# Editing a nanobody against a DUF3572 family protein

The target was a DUF3572 family protein from Lichenihabitans.

Target sequence: MTKRPDMRPFATRSTAGPAALRLDAEALAATILTFLAADPDRLGDFLATSGITVDSIRDAAGQPGFATGILTFLASRDDLILELAAQERWRPEDLGTALVRLEGDRGWDGA

Starting nanobody, numbered sequentially along the chain: EVQLVESGGGLVQAGGSLRLSCVASGITISDLLLAWYRQPPGNERDWVATIYKGRISYADSVKGRFTVSRDNAKNTLYLQMNSLEPEDTATYYCWDLWYNIWGQGTLVTVSS

The two are predicted to dock like this:
Amino acid sequence: MTKRPDMRPFATRSTAGPAALRLDAEALAATILTFLAADPDRLGDFLATSGITVDSIRDAAGQPGFATGILTFLASRDDLILELAAQERWRPEDLGTALVRLEGDRGWDGA
Amino acid sequence: EVQLVESGGGLVQAGGSLRLSCVASGITISDLLLAWYRQPPGNERDWVATIYKGRISYADSVKGRFTVSRDNAKNTLYLQMNSLEPEDTATYYCWDLWYNIWGQGTLVTVSS
Repeated sequence: MTKRPDMRPFATRSTAGPAALRLDAEALAATILTFLAADPDRLGDFLATSGITVDSIRDAAGQPGFATGILTFLASRDDLILELAAQERWRPEDLGTALVRLEGDRGWDGA
Repeated sequence: EVQLVESGGGLVQAGGSLRLSCVASGITISDLLLAWYRQPPGNERDWVATIYKGRISYADSVKGRFTVSRDNAKNTLYLQMNSLEPEDTATYYCWDLWYNIWGQGTLVTVSS
């Protein structure tokens, strides 16, 4: 009579939606890149993770996946999420929600 | 050919102000990620401020005292420096991410 795990995540805390983060993907990516470029270690991590070099970043920036790549990188770095949220005076959970929303698991193609 | 050229450095007393300019040629400044860096004597370059697509970020040590702006008609980035302190003494550089180009630098000396 002891075999049921009582694991019911009833609901995530109801954080207000990202009202303070109404940026579209391009605007959020620009904010993130500005934040990354302020620190050579942050920028270097982004470039290395993305397979981009300093010599190739201009060409990469012209490609249709660049903004999404920036969002995906930040979404993988909880430490940087906390730092950017502190810098912008955002709640970290609002930034995290915005990143998930704008990465677009739906695979938008804009065709 | 892409170039960045800084100017406007000089000697100023503590509490004073200076405006630095970074003139770009060979590229249109409005689409660039541009930054100001500074190198104090005998030290490494430190980040000061960045502008990209209308978003500006500042190092904590300069917030409230330094202001970045640009003039697209002159293809020029500015750094307005107010309430200067002796710790602001450095060679100031303009840098562009897309081409990885540095200017030659302009020296700012703040005397106490």

All structures and binding effects described here were computed, not measured.

## 1. Leu33Ile and Tyr52Gly

The binder's Leu33, in CDR1, rested against target Leu33 and Ala37, while Tyr52, in CDR2, lay on target Ala30 and Leu33. Editing both sharply reduced predicted binding, so the starting design remained the incumbent, the best so far. The mutant had no reliable pose. Losing a ring and reshaping a leucine may have uncovered this nonpolar patch.

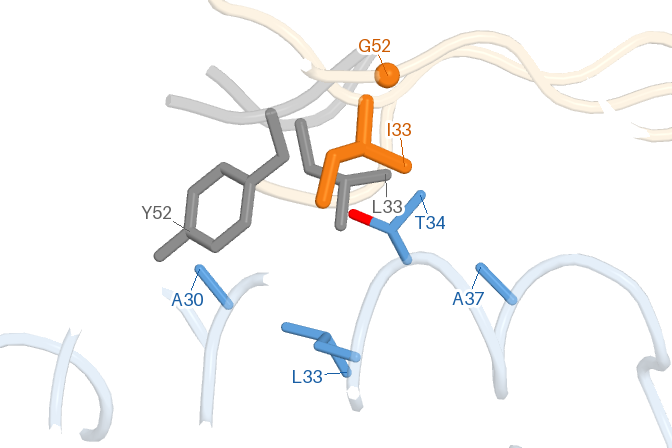
Leu33Ile and Tyr52Gly near target Ala30, Leu33 and Ala37, with old side chains gray, new ones orange and target residues blue. Only one of the repeated predictions is pictured each time, with dashes for its possible hydrogen bonds; some don't hold up in repeat predictions, and the text doesn't count them.

## 2. Trp98Phe and Tyr99Trp

In CDR3, Trp98 touched target Leu33, Ile57, Arg58, Ala61 and Phe66, and Tyr99 leaned on Arg58. Computed binding went up, and this mutant became the incumbent.

Phe98 kept target Leu33, Ile57 and Ala61, dropped Phe66 and hydrogen-bonded to Arg58 through its backbone. Trp99 still lay against Arg58. Elsewhere, binder Arg55 left target Ala27, and binder Asn100 eased off target Val54. The smaller ring may have seated the loop better, or the larger one may have suited the arginine; neither edit was tested alone.

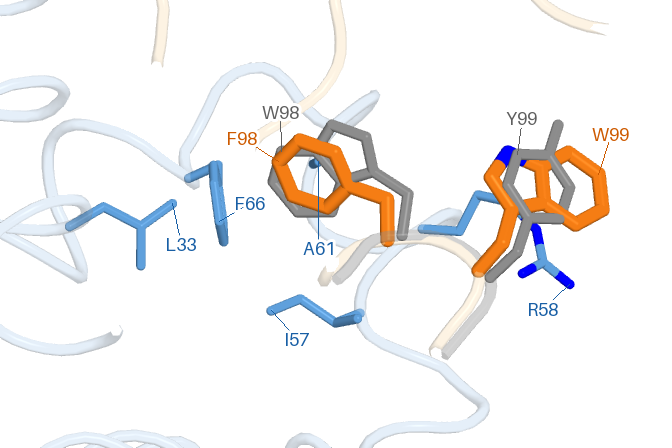
Trp98Phe and Tyr99Trp with target Leu33, Ile57, Arg58, Ala61 and Phe66.

## 3. Leu33Gly

This edit removed the binder side chain that met target Leu33 and Ala37. Predicted binding fell steeply, and the incumbent stayed. No dependable pose emerged, which suggests that the leucine was a hydrophobic anchor.

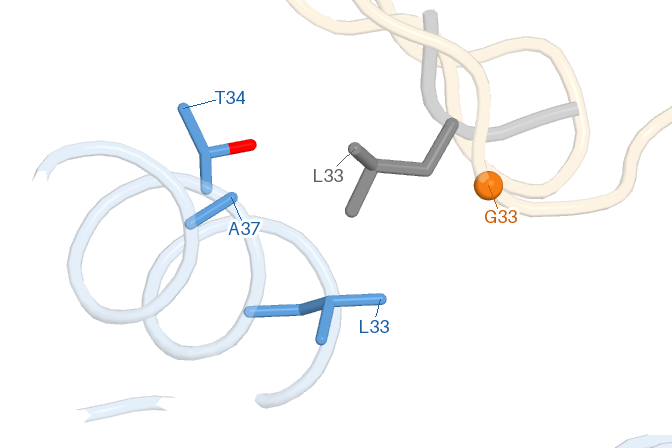
Leu33Gly beside target Leu33, Thr34 and Ala37.

## 4. Leu33Ser

Here a small, polar serine replaced the same leucine opposite target Leu33 and Ala37. The mutant was discarded after a large drop in computed binding. Its placement was uncertain, probably because serine offered too little nonpolar surface to cover the patch.

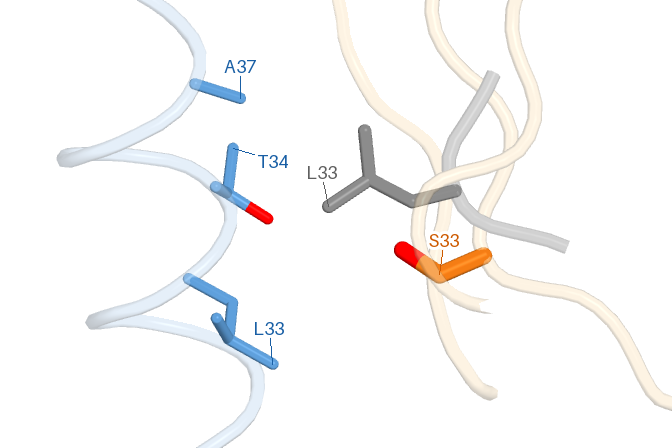
Leu33Ser facing target Leu33, Thr34 and Ala37.

## 5. Leu33Ile and Phe98Leu

Binder Leu33 and Phe98 both pressed on target Leu33, with the former also reaching Ala37 and the latter Ile57 and Ala61. Predicted binding was greatly reduced, and neither edit was kept.

Ile33 touched only target Leu33. Leu98 retained target Ile57 and the backbone bond to Arg58, but binder Leu97 lost target Ile57. A new salt bridge from binder Lys53 to target Glu26 and a contact from binder Ser57 to target Thr34 did not compensate. Both replacements were hydrophobic, so shape apparently mattered too.

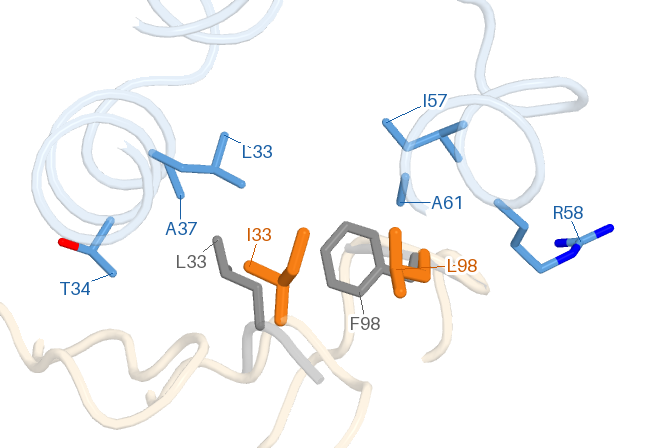
Leu33Ile and Phe98Leu among target Leu33, Ala37, Ile57, Arg58 and Ala61.

## 6. Tyr52Leu and Trp99Leu

Leucines replaced two binder aromatics: Tyr52, over target Ala30 and Leu33, and Trp99, against target Arg58. Computed binding went far down, leaving the incumbent in place. The mutant could not be placed with confidence. Flat rings may have covered these surfaces better, though either edit could have been responsible.

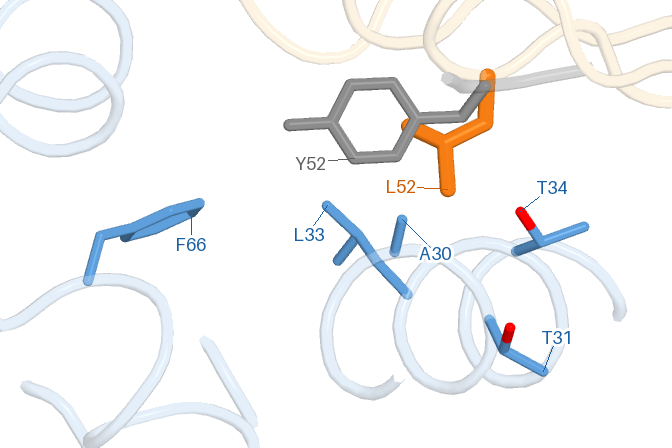
Tyr52Leu near target Ala30, Thr31, Leu33, Thr34 and Phe66.

## 7. Lys53Gly

In the incumbent, Lys53 of CDR2 lay against target Ala30. Removing its side chain reduced predicted binding severely, and the edit was dropped. Gly53 made no lasting contact, and the pose shifted. The lost contact hardly explains so large an effect; glycine may also have loosened the loop.

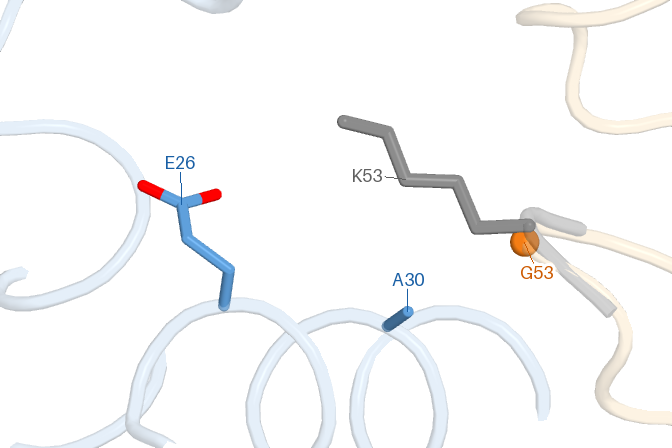
Lys53Gly with target Glu26 and Ala30.

## 8. Ser57Gln and Trp99Glu

Binder Ser57, in CDR2, hydrogen-bonded to target Gln87, and Trp99 lay along target Arg58. With both edits, computed binding went down, and the incumbent held.

Gln57 kept the hydrogen bond and added target Thr34, while Glu99 formed a salt bridge with Arg58. Binder Trp95 and Asn100 gained contacts with target Leu43 and Val54, respectively, but Phe98 lost its backbone bond to Arg58. An exposed salt bridge competes with water and may have been a poor trade for that bond and the ring.

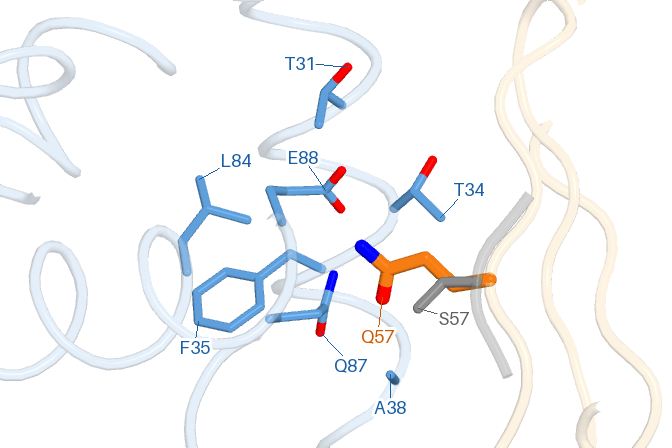
Ser57Gln near target Thr31, Thr34, Phe35, Gln87 and Glu88.

## 9. Tyr52Asp and Leu97Gln

Binder Tyr52 covered target Ala30 and Leu33, and Leu97, in CDR3, nestled among target Leu33, Leu43 and Ile57. Predicted binding was much reduced, so the mutant was set aside. It yielded no trustworthy pose, plausibly because polar groups would have to shed water against surfaces offering little in return.

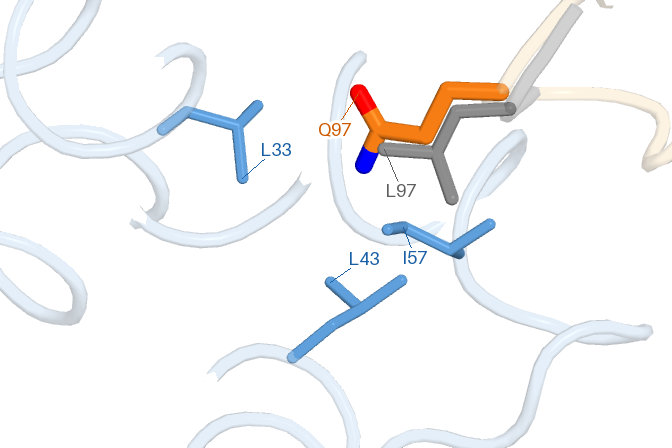
Leu97Gln, overlaid on the incumbent's pose, with target Leu33, Leu43 and Ile57.

## 10. Leu97Asp

This time only binder Leu97 changed, turning a nonpolar contact with target Leu33, Leu43 and Ile57 into an acid. Computed binding plunged, and the leucine stayed. No convincing pose was found. The likely costs were lost hydrophobic packing and a buried, unpaired charge.

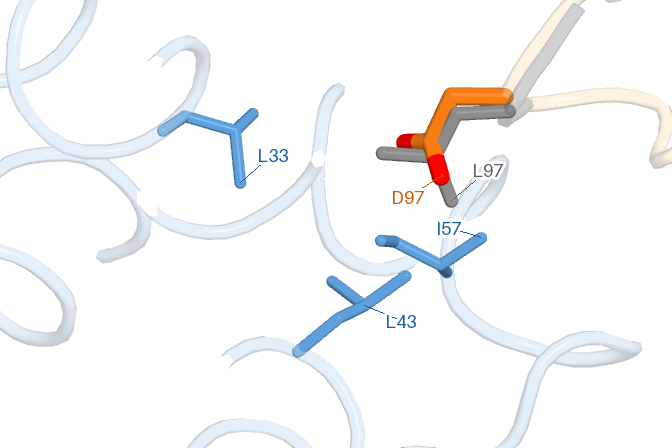
Leu97Asp, overlaid on the incumbent's pose, among target Leu33, Leu43 and Ile57.

## 11. Arg55Lys and Ser57Ile

In CDR2, Arg55 touched target Ala30 and Thr31 and hydrogen-bonded to the latter, while Ser57 bonded to target Gln87. Predicted binding was improved, making this the new incumbent.

Lys55 lay across target Thr31 and Thr34 and formed a salt bridge with Glu88. Binder Ile57 traded the hydrogen bond for packing against target Thr34 and Gln87. The charge pair, the added cover over Thr34, or both could explain the gain.

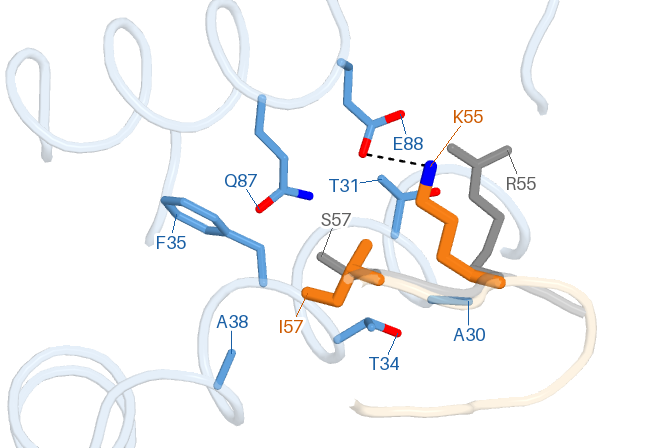
Arg55Lys and Ser57Ile with target Ala30, Thr31, Thr34, Gln87 and Glu88.

## 12. Lys55Thr and Trp99Glu

Binder Lys55 spanned target Thr31 and Thr34 and paired with Glu88; Trp99 rested on target Arg58. Computed binding went down heavily, and both edits were rejected.

The binder adopted a different pose, with Thr55 against target Glu26 and Ala27 and Glu99 packed and salt-bridged to Arg58. Short, neutral threonine could not replace the link to Glu88, which may have helped orient the binder, although the lost ring could also have contributed.

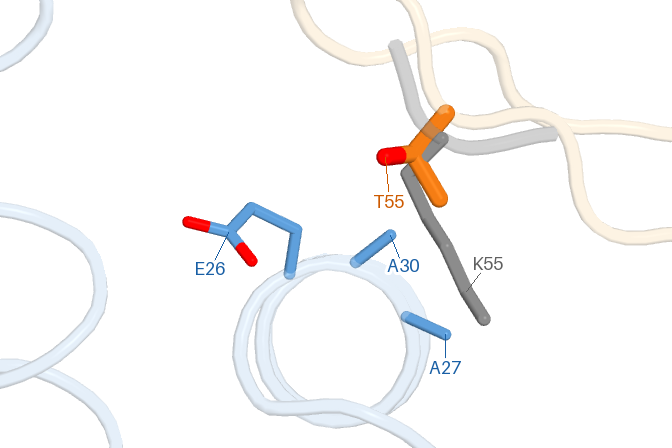
Lys55Thr near target Glu26, Ala27 and Ala30, with the earlier binder overlaid on the mutant's pose.

## 13. Leu33Arg and Asn100Arg

Arginines replaced binder Leu33, which met target Leu33 and Ala37, and Asn100 of CDR3, which only grazed target Val54. A large reduction in predicted binding left the incumbent unchanged. The pose was unresolved. Given the earlier single edits at binder position 33, losing that leucine could have sufficed, so little was learned about position 100.

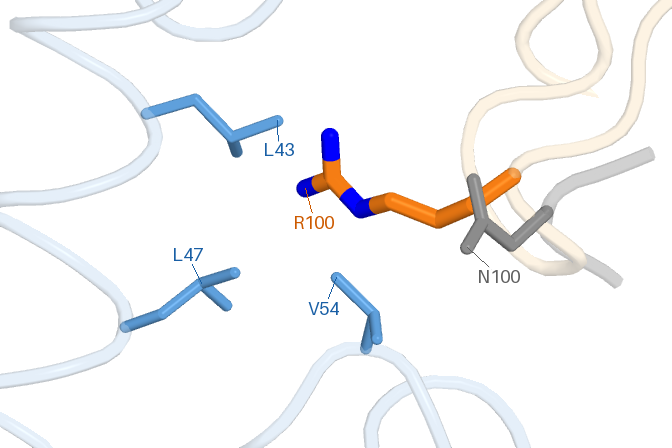
Asn100Arg, overlaid on the incumbent's pose, near target Leu43, Leu47 and Val54.

## 14. Thr50Ile

Binder Thr50, in CDR2, touched only target Thr34. With isoleucine there, computed binding went up, and the mutant took over as incumbent.

Ile50 reached target Thr34, Ala37 and Ala38. Binder Leu33 gained target Thr34 and Lys55 gained target Ala30, while binder Ile57 lost target Gln87. Isoleucine keeps threonine's branching but swaps the hydroxyl for a larger nonpolar group, which probably filled space above the small alanines.

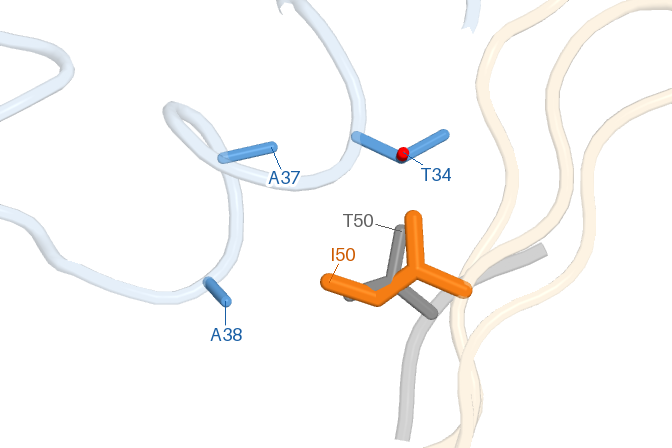
Thr50Ile against target Thr34, Ala37 and Ala38.

## 15. Lys55Leu and Leu97Thr

Binder Lys55 lay over target Ala30, Thr31 and Thr34 and paired with Glu88, while Leu97 contacted target Leu33, Leu43 and Ile57. Predicted binding was strongly reduced, and the incumbent stood. No credible pose remained. Leucine could not form the salt bridge, and threonine was probably too small and polar for the hydrophobic cluster; their effects could not be separated.

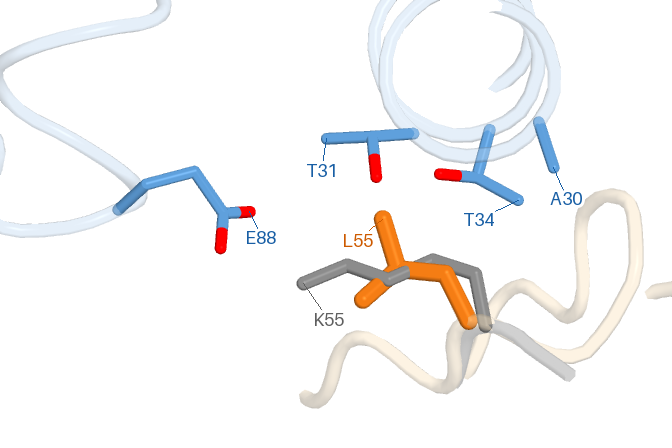
Lys55Leu, overlaid on the incumbent's pose, with target Ala30, Thr31, Thr34 and Glu88.

## 16. Ile57Leu and Leu97Pro

Binder Ile57 rested on target Thr34, and Leu97 sat among target Leu33, Leu43 and Ile57. Computed binding dropped a long way, so neither edit was carried forward.

Leu57 touched target Thr34 and Gln87, but Pro97 kept only target Leu43. Binder Leu33 lost target Thr34, and Phe98 lost its backbone bond to Arg58 while gaining target Phe66. Binder Tyr37 and Trp95 picked up target Pro40. Proline, short and rigid, was the likelier cause, perhaps by distorting CDR3.

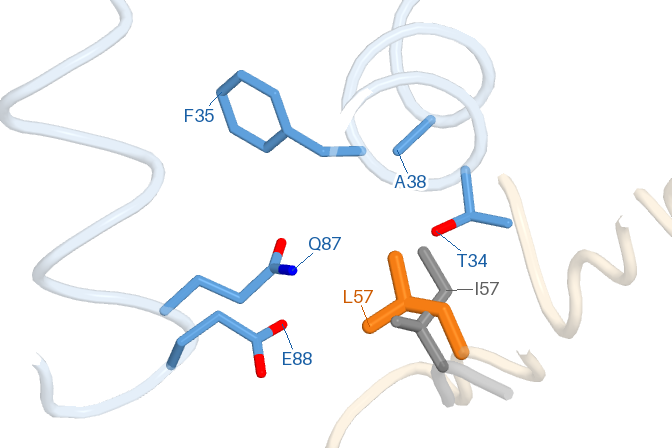
Ile57Leu beside target Thr34, Phe35, Ala38, Gln87 and Glu88.

## The final design

Mutant 14 was the best overall, carrying Thr50Ile, Arg55Lys, Ser57Ile, Trp98Phe and Tyr99Trp. Its predicted binding was greatly improved over the start, and its interface was modelled with confidence.

Final sequence: EVQLVESGGGLVQAGGSLRLSCVASGITISDLLLAWYRQPPGNERDWVAIIYKGKIIYADSVKGRFTVSRDNAKNTLYLQMNSLEPEDTATYYCWDLFWNIWGQGTLVTVSS

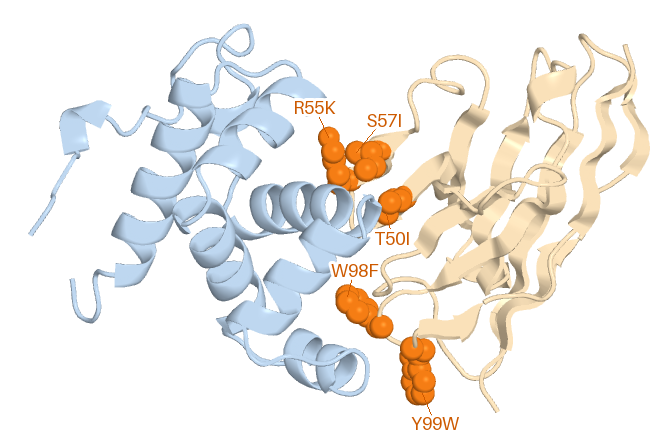
The final complex, with the target pale blue, the binder pale orange and the side chains that differ from the start as orange spheres.

## What this target wants

The predictions favored close-fitting nonpolar cover over the target helix running through Ala30, Leu33, Thr34, Ala37 and Ala38. The binder supplied it with Leu33, Ile50, Tyr52 and Ile57, plus framework Trp47. In CDR3, they favored Leu97 and Phe98 against the hydrophobic cluster around target Leu33 and Ile57. Single edits gave the clearest support for leucine at binder positions 33 and 97 and isoleucine at 50.

Edits made in pairs pointed more tentatively to rings at binder positions 52, 98 and 99, the last against target Arg58, and to a lysine at 55 reaching target Glu88.

The predictions argued against shrinking the binder's leucine anchors, replacing them with polar or charged residues, or putting glycine at 53. Proline at 97 and glutamate at 99 also appeared only in mutants with reduced computed binding, even though the glutamate made a salt bridge.